Nanobody variants against a minor tail protein

The starting design is a nanobody (VHH) modelled against a minor tail protein, which it meets mainly through CDR3, with support from CDR2, CDR1 and a little of the framework. All structures and effects on binding described here are inferred by computation, and none has been observed in an experiment.

Target sequence, which may be one domain of the protein: MAYQKSYRTVVPLEPGTDRDVALWLVRESFERKAEGDALVLVEFAHRDVDAADLPPKAEKQLGRPLTDFEFVEYTGVGRRAEAV

Starting nanobody: AVQLQASGGGFVQPGGSLRLSCAASGFTVRGYIMGWFRQAPGKEREFVSAINFALSITYYADSVKGRFTISRDNSKNTVYLQMNSLRAEDTATYYCARLYFIDFGADNLEDDVDVWGQGTQVTVSS

Modelled complex:
């Protein structure tokens, strides 16, 4: 069982999306993933990313021009729970 | 208990259409990433489509783009896959799934699946 794991996802957001709602939804997903790994999410961060830095398949996977979106990278760290 | 029940599969001729349904219980689909995978006999299970949270951003495998449409009906807590212009190579068992994330550019999205539903069979044959 891993002592610590990192999580990462990039989410395309339409302009005008409530960034606080997106943040909350992704954090909840990271918390669920950490729980499934028998870990506790202890770090969670985000940053805007340029469409030019996305993997080559991104536009095909979305089926829309990348210019339709703003992209946010979310990162997190799950760590084995200490006795609390 | 969290469960996903896929239905709507069947036998259809090439060029035909089907709509698959995935009814969720134990959680509200609006707050999760929901998707479809498929597995043909003797092949690995592969990603088909996903819809992202309440944000309604949709994703498709190259092989189904333009022919399949994923959608969500929050009032029925159900996700749909509308499959048009069906081909013999679309024959597979289709699985609804709840995902943690969608990694752009990754070929193996199954590692991101949280909950699997039972499959529904789609058979496309003359």
């Amino acid at each position: 069982m891993a002592y610590q794991k990192s999580y990462r996802t990039v989410v395309p957001l339409e302009p005008g999306t409530d960034r606080d709602v997106a943040l909350w939804l992704v954090r909840e997903s990271f918390e669920r993933k950490a729980e499934g790994d028998a870990l506790v999410l202890v770090e969670f961060a985000h940053r805007d990313v340029d469409a030019a830095d996305l993997p080559p398949k991104a536009e095909k996977q979305l089926g829309r021009p990348l210019t339709d979106f703003e992209f946010v990278e979310y990162t997190g760290v799950g760590r084995r729970a200490e006795a609390v | 208990a969290v469960q996903l029940q896929a239905s709507g599969g069947g036998f259809v001729q090439p060029g035909g259409s089907l709509r698959l349904s995935c009814a969720a219980s134990g959680f509200t689909v609006r707050g999760y990433i929901m998707g479809w995978f498929r597995q043909a006999p003797g092949k690995e299970r592969e990603f088909v489509s996903a819809i992202n949270f309440a944000l309604s951003i949709t994703y498709y495998a190259d092989s189904v783009k333009g022919r399949f449409t994923i959608s969500r009906d929050n009032s029925k807590n159900t996700v749909y896959l509308q499959m048009n212009s069906l081909r013999a190579e679309d024959t597979a068992t289709y699985y609804c799934a709840r995902l943690y994330f969608i990694d752009f550019g990754a070929d193996n999205l199954e590692d991101d699946v949280d909950v699997w539903g039972q499959g529904t069979q789609v058979t496309v044959s003359s």

Numbering is sequential along each chain and follows no antibody scheme. In the binder's CDR3, Y100 lies against the target's helical residues R32 and K33, F101 rests among target Y7, T9, F30 and K33, and I102 makes a backbone hydrogen bond to T9 on a target strand. Binder F104 occupies a hydrophobic patch, and G105 makes a backbone hydrogen bond to target Q61. Binder D107 and D114 form salt bridges with target K57 and R32, respectively, while binder R98 brings a like charge close to R32.

In CDR2, F53 touches target L25 and V26, and I57 and Y59 gather around target P12. Y32 of CDR1 leans on target R32, and framework Y60 bonds backbone to backbone with target Q61. Each candidate is made from, and compared with, the parent sequence, meaning the best design up to that point.

1. Y100D and G105F, both in CDR3, make computed binding go down. In the parent, Y100 covers target R32 and K33 and G105 bonds to target Q61, but the candidate cannot be placed reliably on the target. Aspartate complements those basic residues in charge, yet gives up a ring that can lie along their side chains. Either mutation could be responsible, and neither is kept.

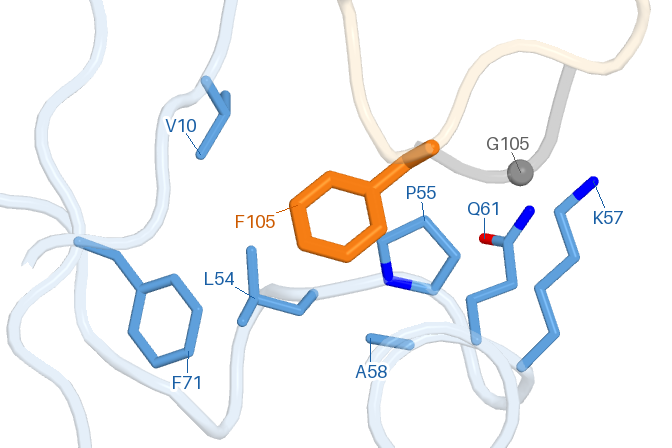
G105F near target L54, P55, K57 and Q61, with the old side chain in gray, the new one in orange and target residues in blue. Here and below, any dashes link polar atoms that lie close in one sampled model; the text follows the consensus of the predictions, so the two can differ.

2. With F104Y in CDR3, the candidate ranks lower. F104 sits among target V10, P12, L54, A58, L62 and F71, all nonpolar. Burying a hydroxyl there without a partner would probably be costly, although the tyrosine variant yields no dependable structure to check this against.

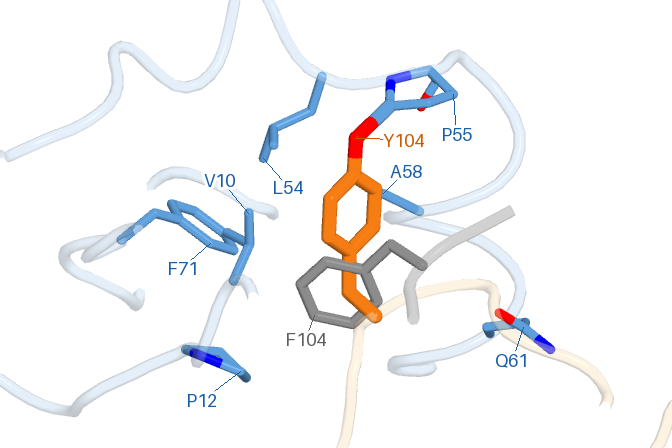
F104Y among target V10, P12, L54, A58 and F71.

3. F53Y in CDR2 leaves computed binding about the same. The phenylalanine touches target L25 and V26, whereas the tyrosine makes no consistent contact. This suggests that the ring's packing contributes little. The starting design remains the parent sequence.

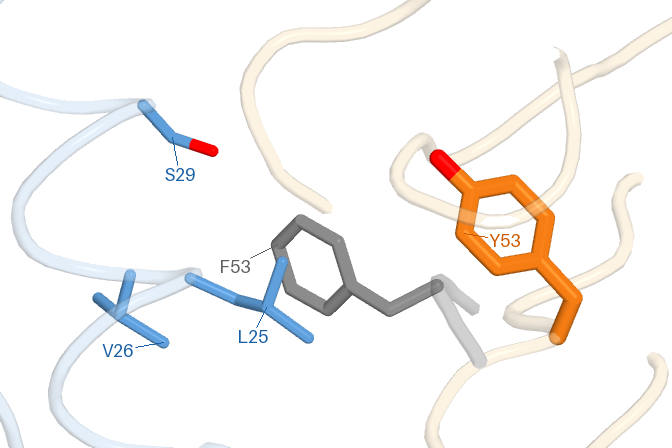
F53Y beside target L25, V26 and S29.

4. The CDR3 pair Y100L and F101L is expected to give a weaker binder. The parent's rings cover target Y7, T9, F30, R32 and K33, and with the leucines the binding mode becomes uncertain. Leucine is hydrophobic but lacks a broad, flat face, so shape may matter at one or both positions.

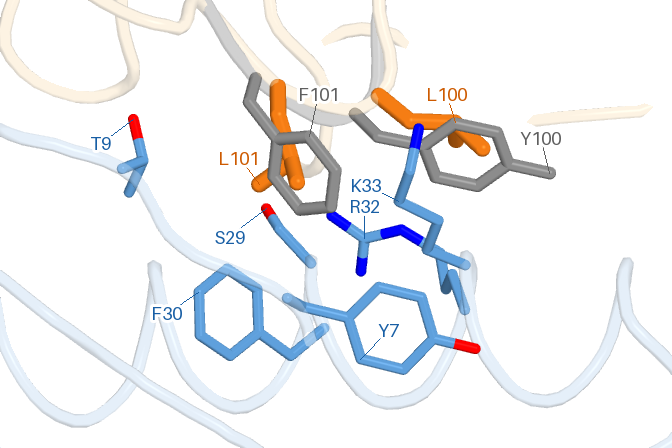
Y100L and F101L with target Y7, T9, F30, R32 and K33.

5. F104L in CDR3 improves the modelled interface. Leucine keeps the contacts with target A58, L62 and F71, while those with V10, P12 and L54 drop away in this model. A shorter reach does not itself explain the gain, but a smaller, fully nonpolar side chain may settle into the patch with less strain. This candidate becomes the parent sequence.

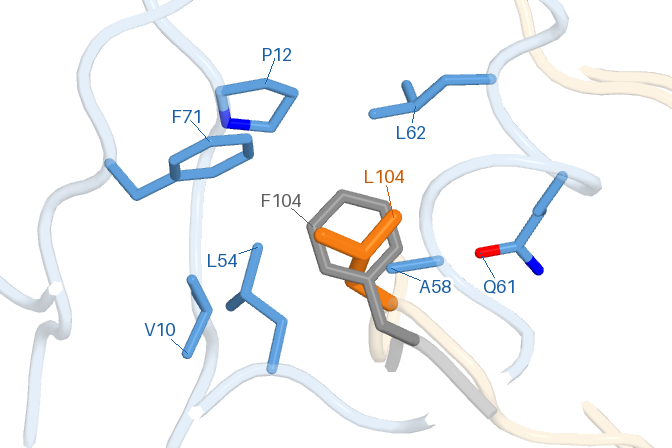
F104L among target V10, P12, A58, L62 and F71.

6. Computed binding goes down with G105W in CDR3. The glycine's backbone hydrogen bond to target Q61 gives way to tryptophan packing against target R8, V10, L54 and P55, and binder A106 gains a backbone hydrogen bond to target K57. The loop appears to rearrange around the ring, and the new contacts seem not to repay the change.

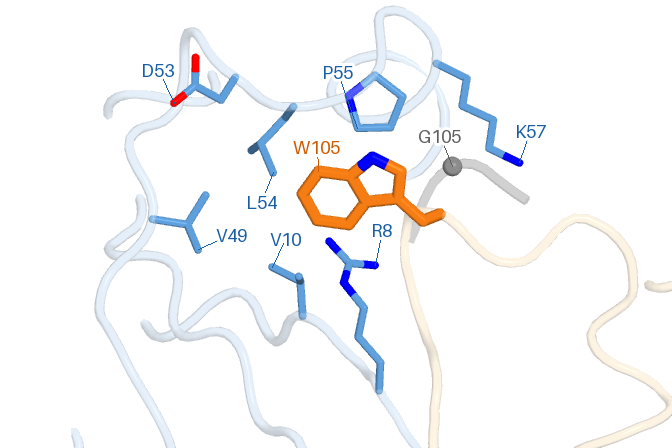
G105W with target R8, V10, L54, P55 and K57.

7. G105N, at the same CDR3 position, ranks far lower. The parent's bond to target Q61 has no counterpart to inspect, because the candidate finds no trustworthy placement. Asparagine is much smaller than tryptophan, so bulk alone is an unlikely cause. The loop may need a backbone geometry that glycine adopts most easily.

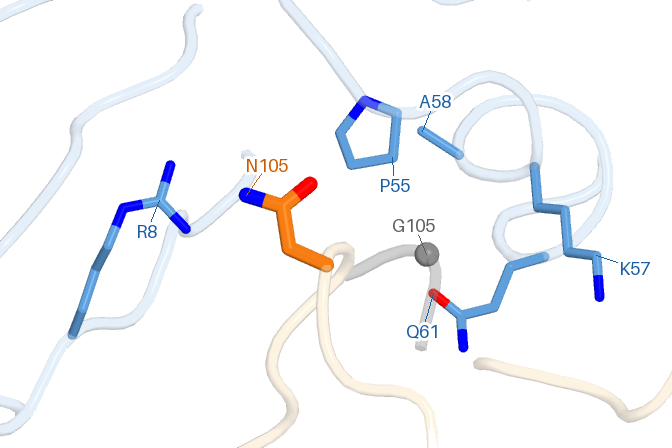
G105N laid onto the parent's pose, near target R8, P55, K57 and Q61.

8. With Y100L and F101N in CDR3, computed binding goes down sharply. In the current parent, Y100 makes a backbone hydrogen bond to target S29 and lies on R32 and K33, while F101 touches target T9, F30 and K33. How the candidate would sit is unresolved. The drop is larger than for candidate 4, which hints that a polar residue at 101 is especially unwelcome, though the two have different parents.

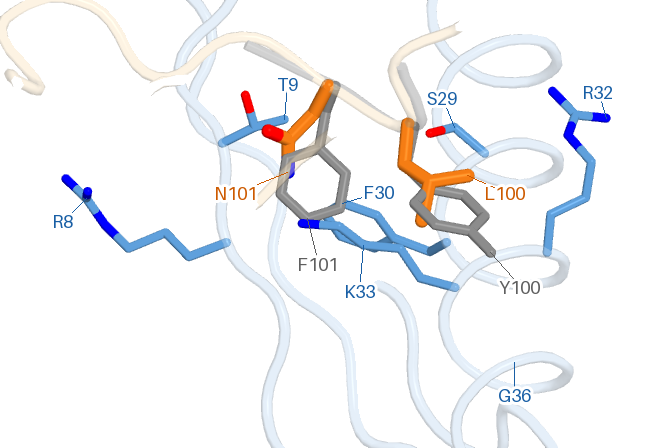
Y100L and F101N with target T9, S29, F30, R32 and K33.

9. F101Y in CDR3 ranks about level with the parent sequence. Tyrosine still meets target T9 and F30 but loses K33. Elsewhere, binder A106 gains a backbone hydrogen bond to target Q61, and binder D62 loses contact with target K60. Retaining the aromatic ring appears to preserve what matters here. The mutation is not carried forward.

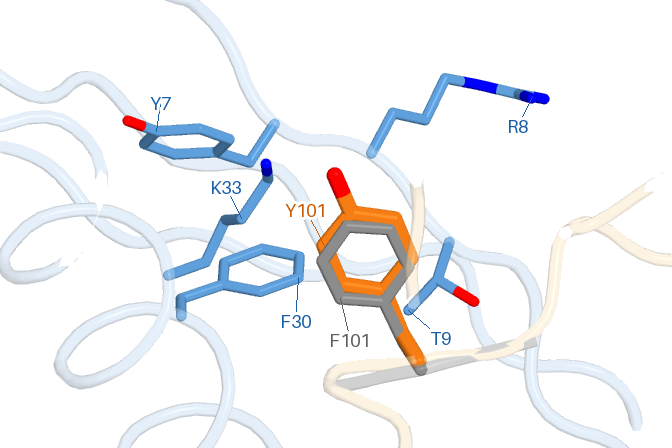
F101Y beside target Y7, T9, F30 and K33.

10. The candidate carrying G105S in CDR3 is expected to be a far weaker binder. Where glycine bonds through its backbone to target Q61, serine leaves the complex without a reliable model. That so small a side chain does this supports the idea that the position depends on glycine's flexibility or its close approach to the target.

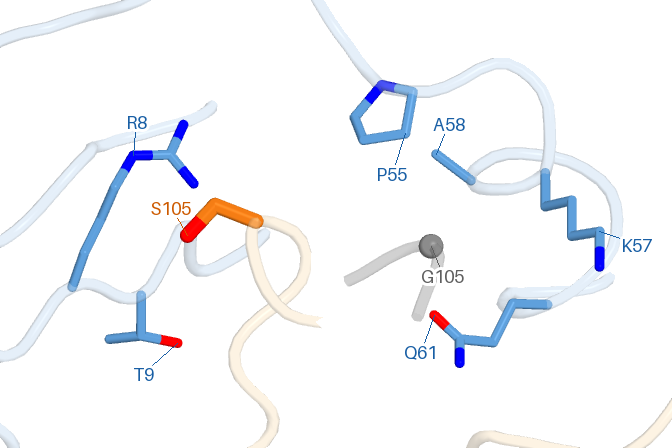
G105S laid onto the parent's pose, near target P55, K57, A58 and Q61.

11. G31R in CDR1 and I102F in CDR3 together make computed binding go up. G31 only grazes target L25, whereas arginine reaches a salt bridge with E28 on the target helix. F102 retains the backbone hydrogen bond to target T9 and adds packing against Q61, while binder D62 loses its contact with target K60. The charge pair and the added packing are both plausible gains, and their shares cannot be separated. Both mutations enter the parent sequence.

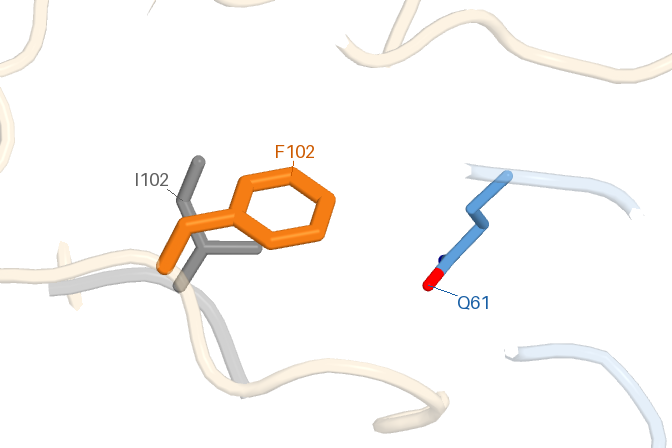
I102F next to target Q61.

12. D107E in CDR3 makes no appreciable difference to computed binding. Either acid forms the salt bridge with target K57, so charge seems to matter more than length. Binder D103 also gains packing against target T9 and a hydrogen bond to the backbone of V10, without evident benefit. The parent keeps D107.

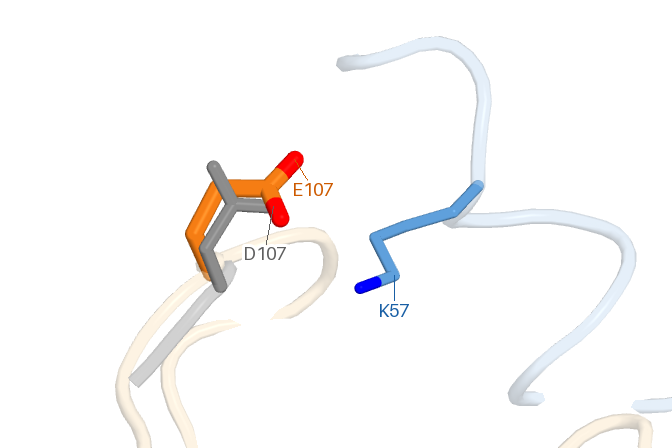
D107E next to target K57.

13. The modelled interface deteriorates with G105H in CDR3. Histidine trades the bond to target Q61 for a hydrogen bond to R8 and packing against R8 and P55. Binder A106 gains a backbone hydrogen bond to target K57, but binder L104 loses contact with target L62. As with tryptophan, the ring finds alternative partners, apparently at the expense of the loop's original seating.

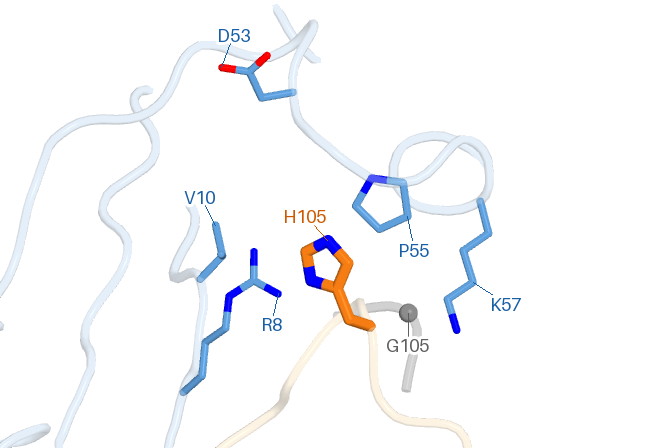
G105H with the old binder laid onto the new pose, near target R8, V10, P55 and K57.

14. L99P, near the start of CDR3, ranks lower. Leucine has only a glancing contact with target R32, and proline has no persistent one. Binder D103 gains a hydrogen bond to the backbone of target V10, but the salt bridge between binder R31 and target E28 is lost. Proline restricts the backbone and removes an amide hydrogen, so it may act indirectly by disturbing neighbouring loops.

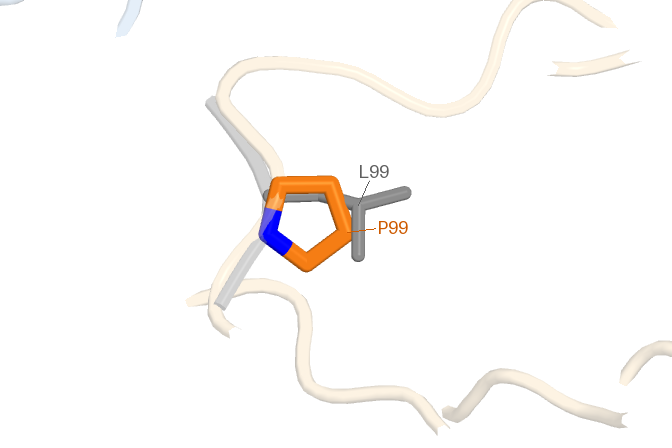
L99P, with no target residue close enough to be drawn.

15. L55I and I57N in CDR2 are expected to make a weaker binder. Position 55 exchanges contacts with target L13 and A22 for one with T17, and position 57 keeps target P12 but loses F69. Both changes give up hydrophobic partners, a likely reason for the decline, although neither is tested alone.

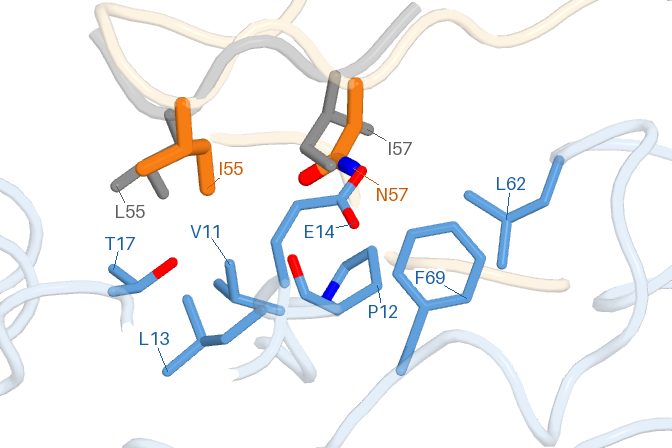
L55I and I57N with target P12, L13, T17 and F69.

16. Computed binding goes down when Y32W in CDR1 is combined with L55N in CDR2. Tryptophan rests on target R32 just as tyrosine does. Asparagine, however, leaves target L13 and A22 and merely brushes P12. The contacts point to lost nonpolar packing at 55, but a cost from the larger ring at 32 cannot be excluded. The parent sequence is unchanged.

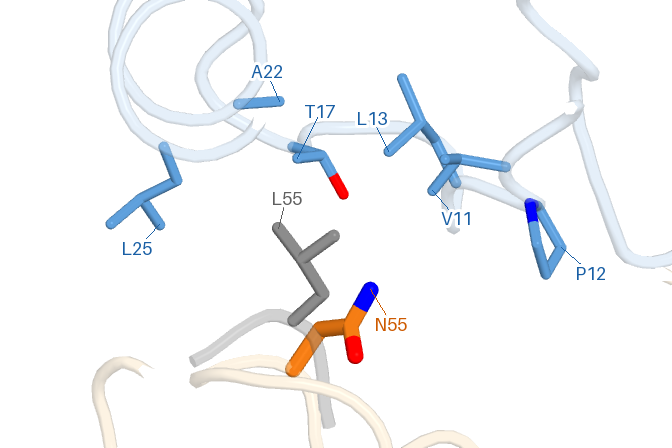
L55N near target P12, L13, A22 and L25.

17. S56G in CDR2 ranks higher and is carried forward. Serine and glycine alike scarcely reach target E14, so local contacts do not explain the result. In CDR3, binder D103 gains a backbone hydrogen bond to target T9, packing against T9 and a hydrogen bond to the backbone of V10. Glycine may let the binder settle more closely against this strand, though some of these contacts also appear in candidates 12 and 14 without a gain.

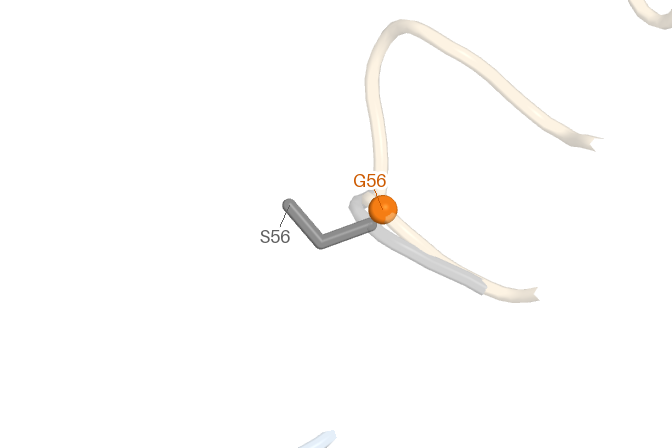
S56G, with no target residue near enough to be shown.

Candidate 17 is the best design overall and ranks far higher than the start in computed binding. It carries G31R, S56G, I102F and F104L, and its interface is predicted with confidence.

Final nanobody: AVQLQASGGGFVQPGGSLRLSCAASGFTVRRYIMGWFRQAPGKEREFVSAINFALGITYYADSVKGRFTISRDNSKNTVYLQMNSLRAEDTATYYCARLYFFDLGADNLEDDVDVWGQGTQVTVSS

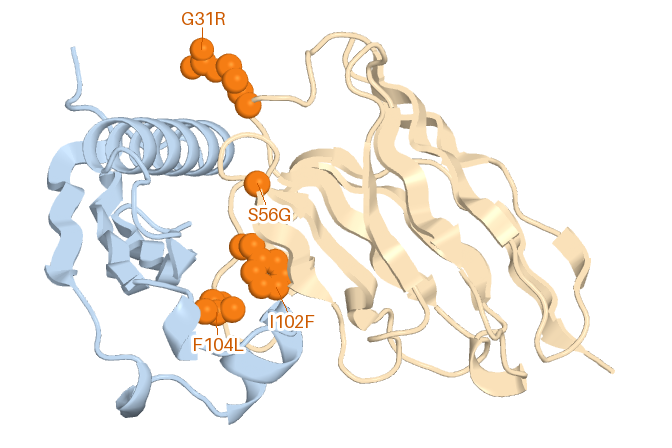
The whole final complex, with the target in pale blue, the binder in pale orange and side chains that differ from the start as orange spheres.

The predictions favor a binder whose CDR3 carries the interface, joining the target's strand at T9 and V10 to the nearby helices. They favor aromatic rings at binder positions 100 and 101, against target F30, R32 and K33, with phenylalanine or tyrosine serving about equally at 101. Binder residues 102 to 104 hydrogen-bond along the strand. Leucine is the preferred residue of those tried at 104, and in the final model it touches target V10, P12, A58, L62 and F71. Glycine is favored at 105, and either acid suits 107, opposite target K57.

Outside CDR3, the predictions favor leucine at binder position 55, glycine at 56 and isoleucine at 57, with Y59 and Y60 retaining their hold around target P12, L62 and Q61. Arginine at 31, facing target E28, is favored in combination with phenylalanine at 102. The changes to avoid, on these predictions, are replacing G105, putting tyrosine at 104 or proline at 99, removing both rings at 100 and 101, and making the hydrophobic CDR2 contacts at 55 and 57 more polar.